# Fitting a minibinder to PemK

A methionine on one of the target's helices sat at the heart of this site, with greasy side chains beside it and a rim rich in arginine. The target was the growth inhibitor PemK from Rhodospirillales, and our binder had 85 residues.

Target: MRIPDPKPGLVFRYAYTWKDQPSGTGKDRPPCLVVAIRGDGRETRVVIVPITHSPPAADVAAIEIPPAVKDRLGLDGDRSWIILTEANIDVWPSPDLRPIPGKPDHVAYGLLPLALTNRIREQIARAMREKRLRTLRRE

Starting binder: QNFLSFSIDELIELAEKYGMSDDFAQLLFLAIFFDEKIFYSALKASDDLSPSDVKFLIKFFKKIRSGKDTGEEIFKFFLDFAEKQ

Every structure and effect I describe came from computation, with no experimental confirmation. Substitutions were always in the binder, and each variant was compared with its parent, the best design up to that point.

## Ser7 to Ala, Phe34 to Tyr

With these substitutions, the binder was predicted to bind far less readily. Ser7 had rested on target Thr135, and Phe34 against target Ala36, Arg121 and Ile124. Tyrosine's hydroxyl may have suited that largely greasy spot poorly, but the variant had no reliable pose to inspect.

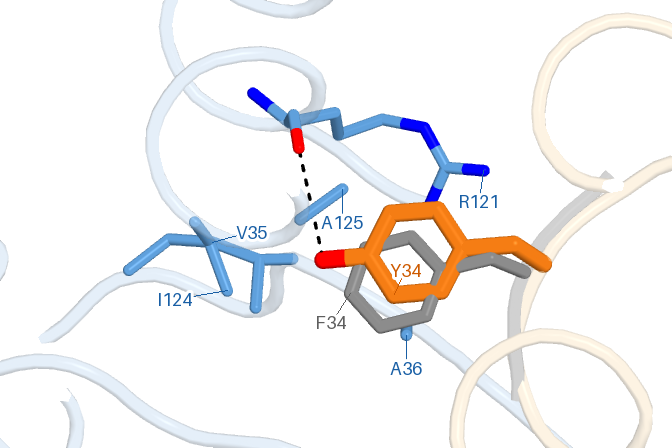
Phe34 to Tyr near target Ala36, Arg121 and Ile124, with the old side chain gray, the new one orange and target residues blue. These views use one predicted model apiece and draw its polar contacts as dashes; the text goes by what most predictions agree on, which may be fewer bonds.

## Ser7 to Tyr, Ala42 to Asn, Ala45 to Leu

In this variant, predicted recognition was much poorer, and the binding position became uncertain. Ala42 had only grazed target Arg129, and Ala45 had no steady partner. All three side chains grew, so crowding was possible, perhaps where Ser7 met target Thr135.

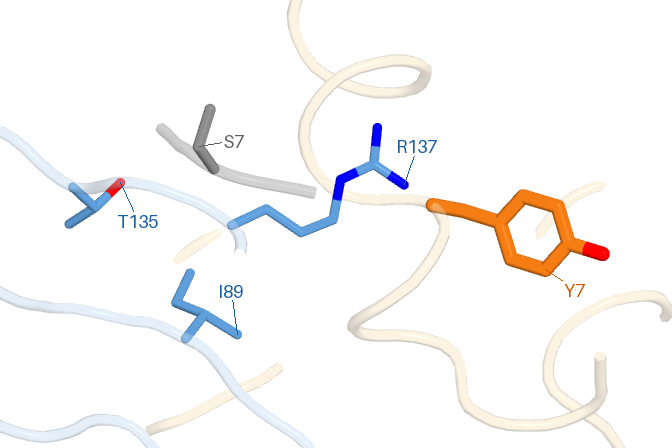
Ser7 to Tyr, laid onto the parent's pose, near target Ile89, Thr135 and Arg137.

## Asn2 to Thr, Phe6 to Tyr, Phe34 to Glu

Engineered into the parent, this trio greatly loosened modelled binding and left no trustworthy complex. Asn2 had hydrogen-bonded to target Asp40, while Phe6 had skimmed target Ile89. Glutamate at 34 might have paired with target Arg121, but probably could not replace a ring against target Ala36 and Ile124.

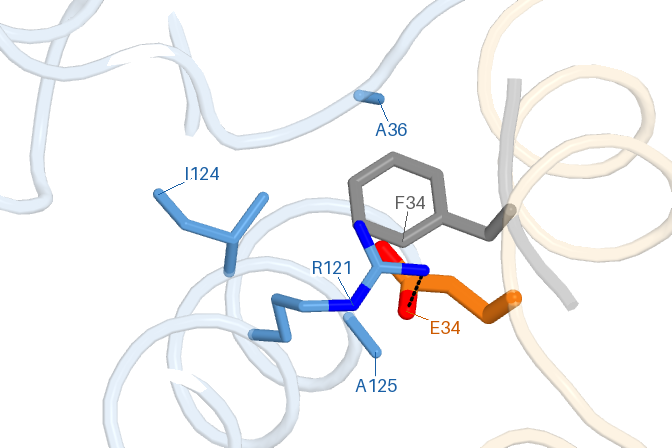
Phe34 to Glu beside target Ala36, Arg121 and Ile124.

## Ser7 to Tyr, Asp35 to Asn, Ala42 to Trp

This binder was expected to bind far less avidly than the parent. Asparagine removed the charge behind Asp35's salt bridge with target Arg121, and large rings replaced small residues near target Thr135 and Arg129. With no dependable pose, lost charge and added bulk both remained suspects.

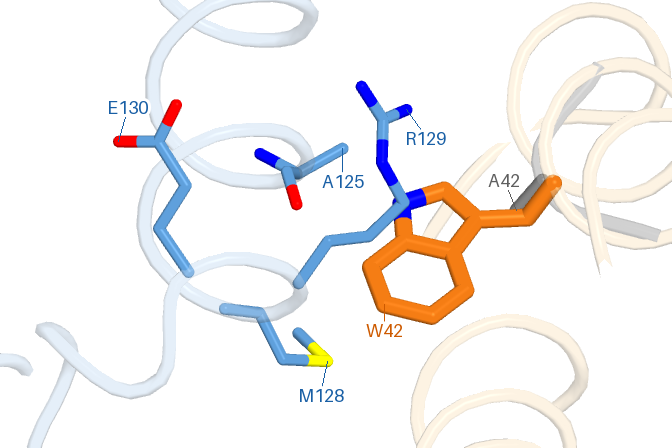
Ala42 to Trp, laid onto the parent's pose, near target Ala125, Met128 and Arg129.

## Ser5 to Arg, Phe29 to Trp, Ala31 to Thr

Against the parent, this variant lost heavily on predicted affinity and could not be placed reliably. Ser5 had hydrogen-bonded to target Arg45, so arginine there risked repulsion. Tryptophan may have overfilled Phe29's space against target Ile89 and Met128. Ala31 had made no lasting contact.

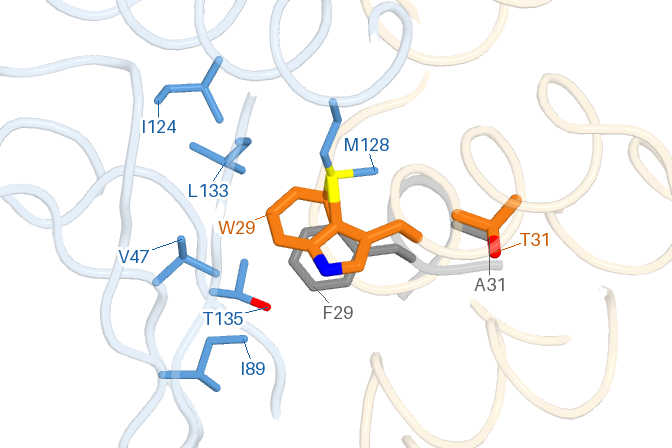
Phe29 to Trp and Ala31 to Thr, with target Ile89, Ile124 and Met128.

## Leu30 to Ile, Phe34 to Ala, Ala42 to Ile

So altered, the binder engaged the target much less readily in the prediction, with no clear docking position. Leu30 had covered target Ala125 and Met128, while Ala42 was peripheral. Shrinking Phe34 to alanine plausibly left a gap against target Ile124.

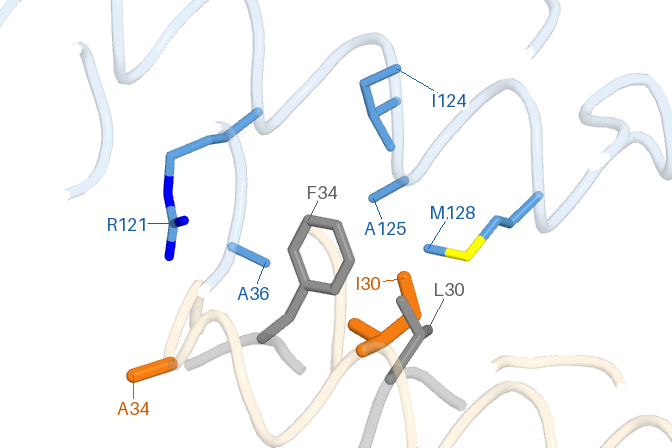
Leu30 to Ile and Phe34 to Ala, with target Ala36, Ile124, Ala125 and Met128.

## Ile8 to His, Ala31 to His, Ile38 to Val

Here computed recognition was far poorer, and no convincing complex emerged. Ile8 had lain against target Met128 and Thr135, with a backbone hydrogen bond to the latter, and polar histidine may have unsettled it. Valine shortened the side chain that leaned on target Arg121 and Glu122. Position 31 had no contact to lose.

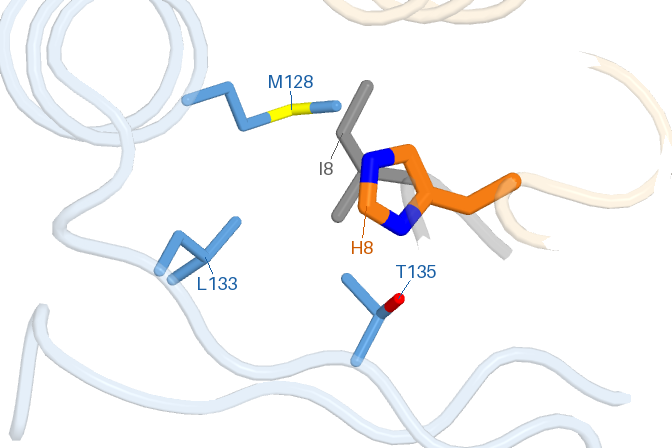
Ile8 to His among target Met128, Leu133 and Thr135.

## Asn2 to Lys, Ser5 to Gly, Glu10 to Lys

Together these substitutions sharply loosened predicted binding and left the pose in doubt. The original side chains had hydrogen-bonded to target Asp40 and Arg45 and formed a salt bridge with target Arg137, respectively. Lysine at 10 could have turned that last attraction into repulsion.

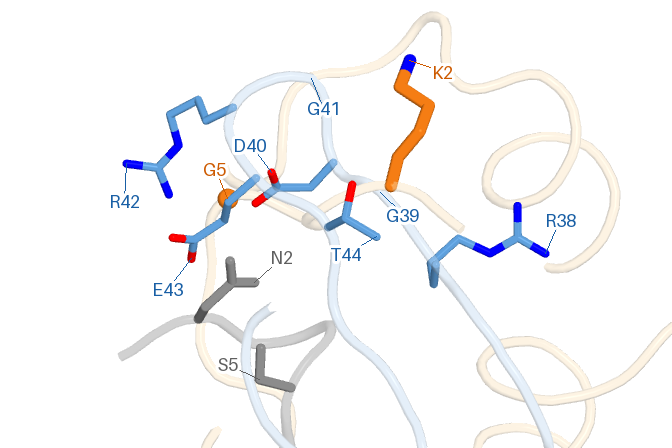
Asn2 to Lys and Ser5 to Gly, laid onto the parent's pose, near target Arg38, Asp40 and Arg42.

## Glu10 to His, Asp22 to Ser, Leu30 to Ile

This binder was expected to bind less avidly than the parent. His10 only brushed target Arg137, and Ser22 offered target Lys131 a hydrogen bond where a salt bridge had been. Ile30 kept target Met128 but lost Ala125, and the binder's Ser5 lost its hydrogen bond to target Arg45. Any of these could have contributed.

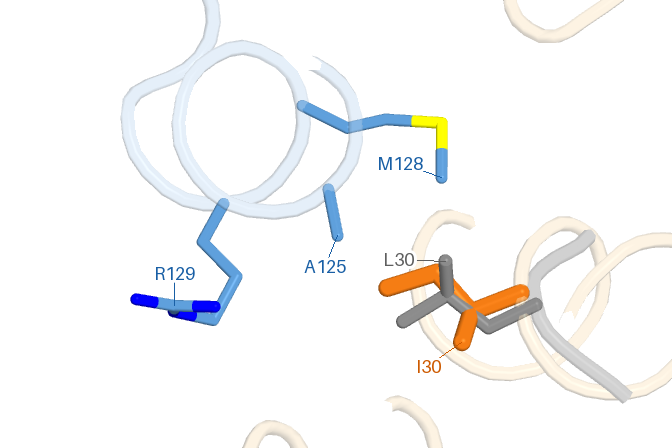
Leu30 to Ile beside target Ala125, Met128 and Arg129.

## Phe34 to Met, Ile64 to Phe

This pair lost badly on modelled affinity, without a credible pose. Both replacements were hydrophobic, which suggested that shape mattered too. Flexible methionine lacked Phe34's flat face against target Ala36 and Ile124, and a ring may have crowded target Arg38, where Ile64 had rested.

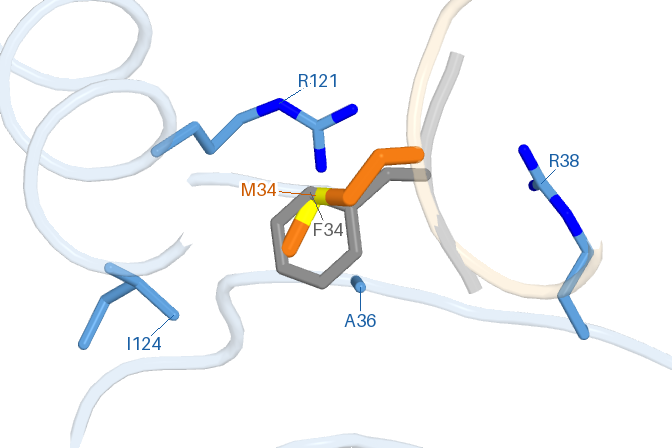
Phe34 to Met near target Ala36, Arg38, Arg121 and Ile124.

## Asp22 to Glu, Phe34 to Asp, Ile38 to Asp

Carrying these acids, the binder was predicted to bind far less readily and found no definite position. Glu22 preserved the charge near target Lys131. The aspartates, however, replaced greasy side chains, and Asp38 may have been repelled by target Glu122, which Ile38 had touched.

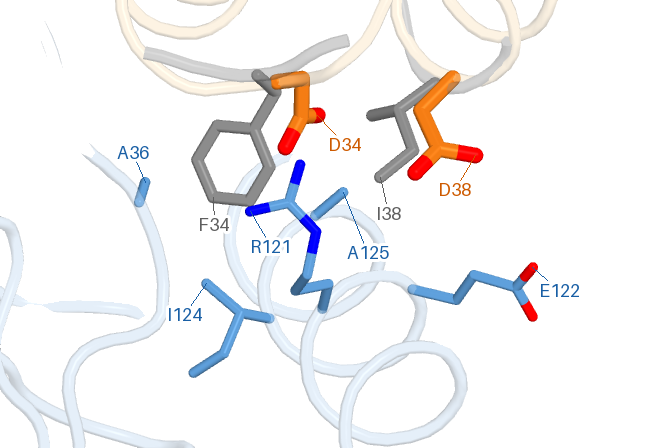
Phe34 to Asp and Ile38 to Asp, laid onto the parent's pose, near target Arg121, Glu122 and Ile124.

## Phe6 to Ile, Glu10 to Asp, Leu30 to Val

Predicted recognition was much poorer in this variant, and its placement was unreliable. Phe6 had contributed little contact. The other substitutions kept their chemistry but shortened their reach, so Asp10 may have fallen short of target Arg137, and Val30 of target Ala125 and Met128.

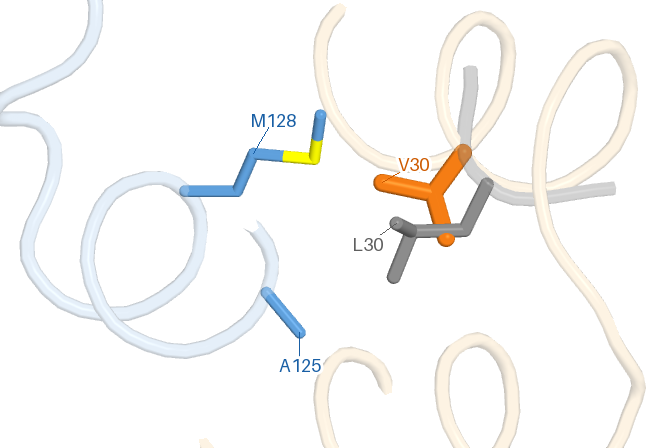
Leu30 to Val opposite target Ala125 and Met128.

## Gln26 to Leu, Phe29 to Leu, Phe34 to Tyr

Built into the parent, these substitutions greatly loosened computed binding and gave no firm pose. Leucine could not reproduce Gln26's hydrogen bond to the backbone of target Met128, and offered less surface than Phe29 to target Ile89. Tyrosine at 34 again came with other changes, so its share was unclear.

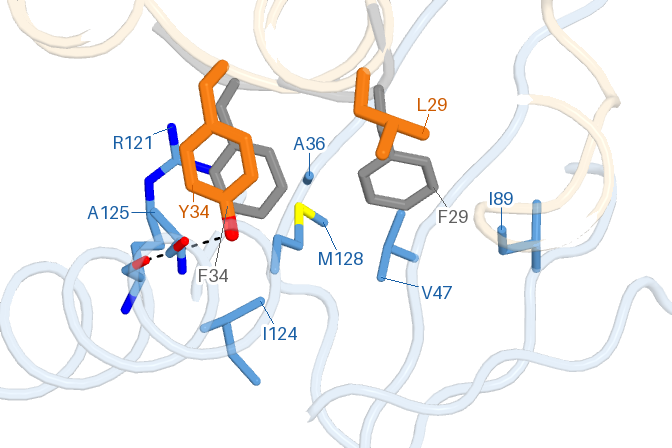
Phe34 to Tyr and Phe29 to Leu, with target Ala36, Ile89, Ile124 and Met128.

## Asp22 to Glu, Gln26 to Ser

This binder was expected to bind more avidly than the parent. Glu22 still lay against target Lys131, though without the salt bridge. Ser26 gave up glutamine's packing on target Met128 but kept the hydrogen bond to its backbone. The binder's Phe29 now reached target Thr135, so the smaller serine perhaps let the helix settle. Both substitutions were carried forward.

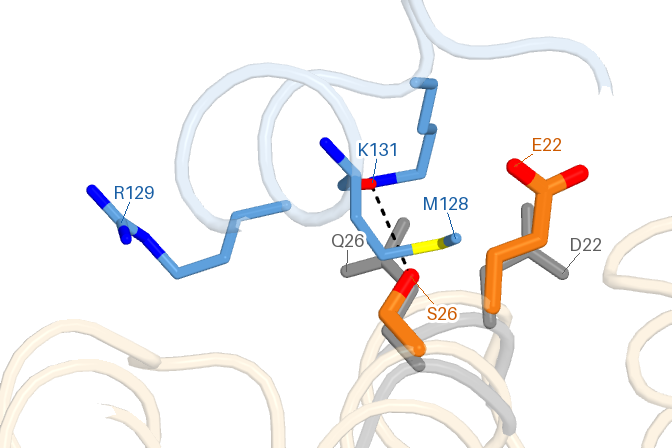
Gln26 to Ser and Asp22 to Glu beside target Met128, Arg129 and Lys131.

## Ser5 to Gly, Phe6 to Tyr, Ser41 to Lys

Against the new parent, this variant won on predicted affinity. Gly5 lost serine's hydrogen bond to target Arg45 and its packing on target Arg45 and Arg137. Tyr6, like phenylalanine, just grazed target Ile89 and Arg137, and position 41 still had no steady partner. The contacts did not explain the gain.

All three were kept. Gly5 and Tyr6, like Glu22, had earlier appeared in heavy losses, so a losing combination did not condemn each member.

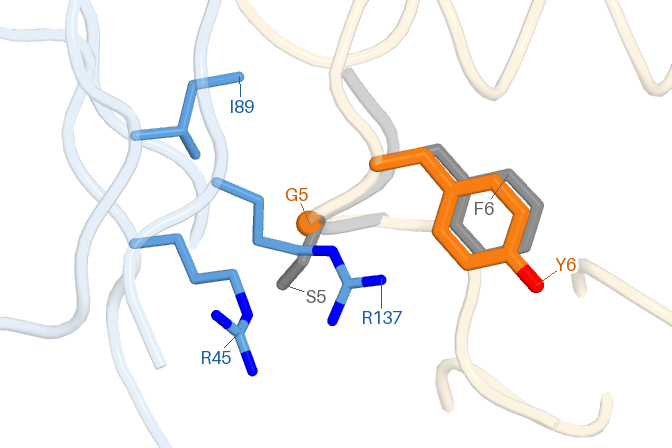
Ser5 to Gly and Phe6 to Tyr near target Arg45, Ile89 and Arg137.

## Leu4 to Ile, Leu27 to Met, Ala45 to Lys

Engineered into that parent, these substitutions greatly tightened predicted binding. Leu4 had only skimmed target Asp40 and Arg45, whereas Ile4 nestled against both and target Arg38. The binder's Phe33 also gained contact with target Arg45, and its Gly71 formed a backbone-to-backbone hydrogen bond with target Asp40.

The binder's new Lys45 lay along target Arg129 despite their like charges, and position 27 remained without steady contact. Closer packing around target Arg45 was a plausible cause, though no substitution was tested alone. All three were retained.

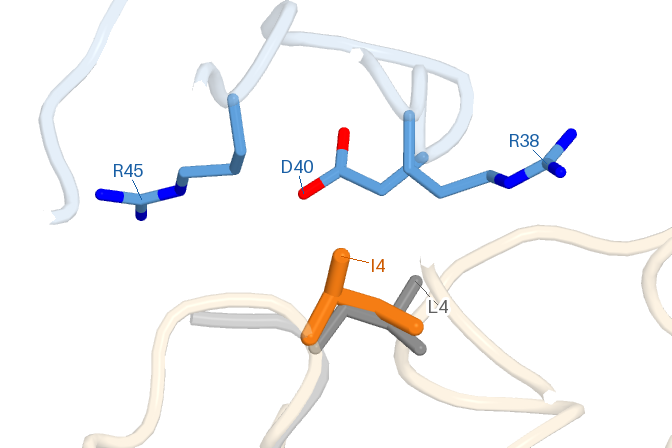
Leu4 to Ile with target Arg38, Asp40 and Arg45.

## What the predictions favored

That variant was the overall best, with a confidently modelled interface and far stronger predicted binding than the start.

Final binder: QNFIGYSIDELIELAEKYGMSEDFASMLFLAIFFDEKIFYKALKKSDDLSPSDVKFLIKFFKKIRSGKDTGEEIFKFFLDFAEKQ

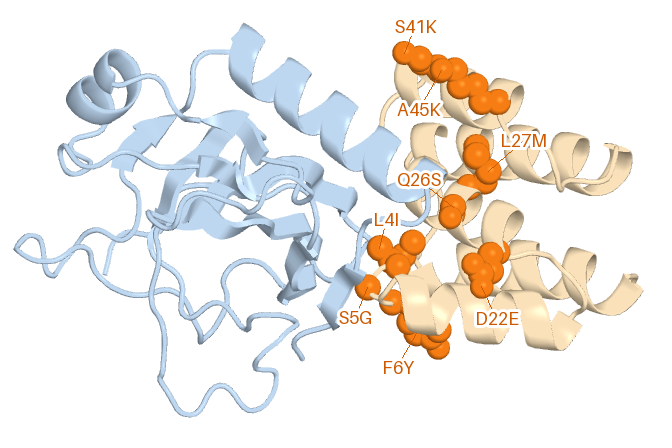
The final complex, with the target pale blue, the binder pale orange and side chains that differ from the start as orange spheres.

The predictions favored a hydrophobic core, with binder Ile8, Phe29 and Leu30 around target Met128, Phe33 on target Arg38 and Val47, Phe34 on target Ala36 and Ile124, and Ile38 against target Arg121 and Glu122. Beside it, they favored a small serine at 26 and a branched isoleucine at 4.

At the rim, they favored acids, with binder Asp9, Glu10 and Asp23 pairing with target Arg134, Arg137 and Lys131, respectively. Binder Asn2 and the backbones of Ile8, Ile32 and Gly71 supplied hydrogen bonds.

Every variant that replaced the binder's Ser7, Glu10, Phe29, Leu30, Phe34 or Ile38 fared worse, although always alongside other substitutions. With that caution, the predictions argued against charging or reshaping the core, adding bulk at position 7, or altering the glutamate facing target Arg137.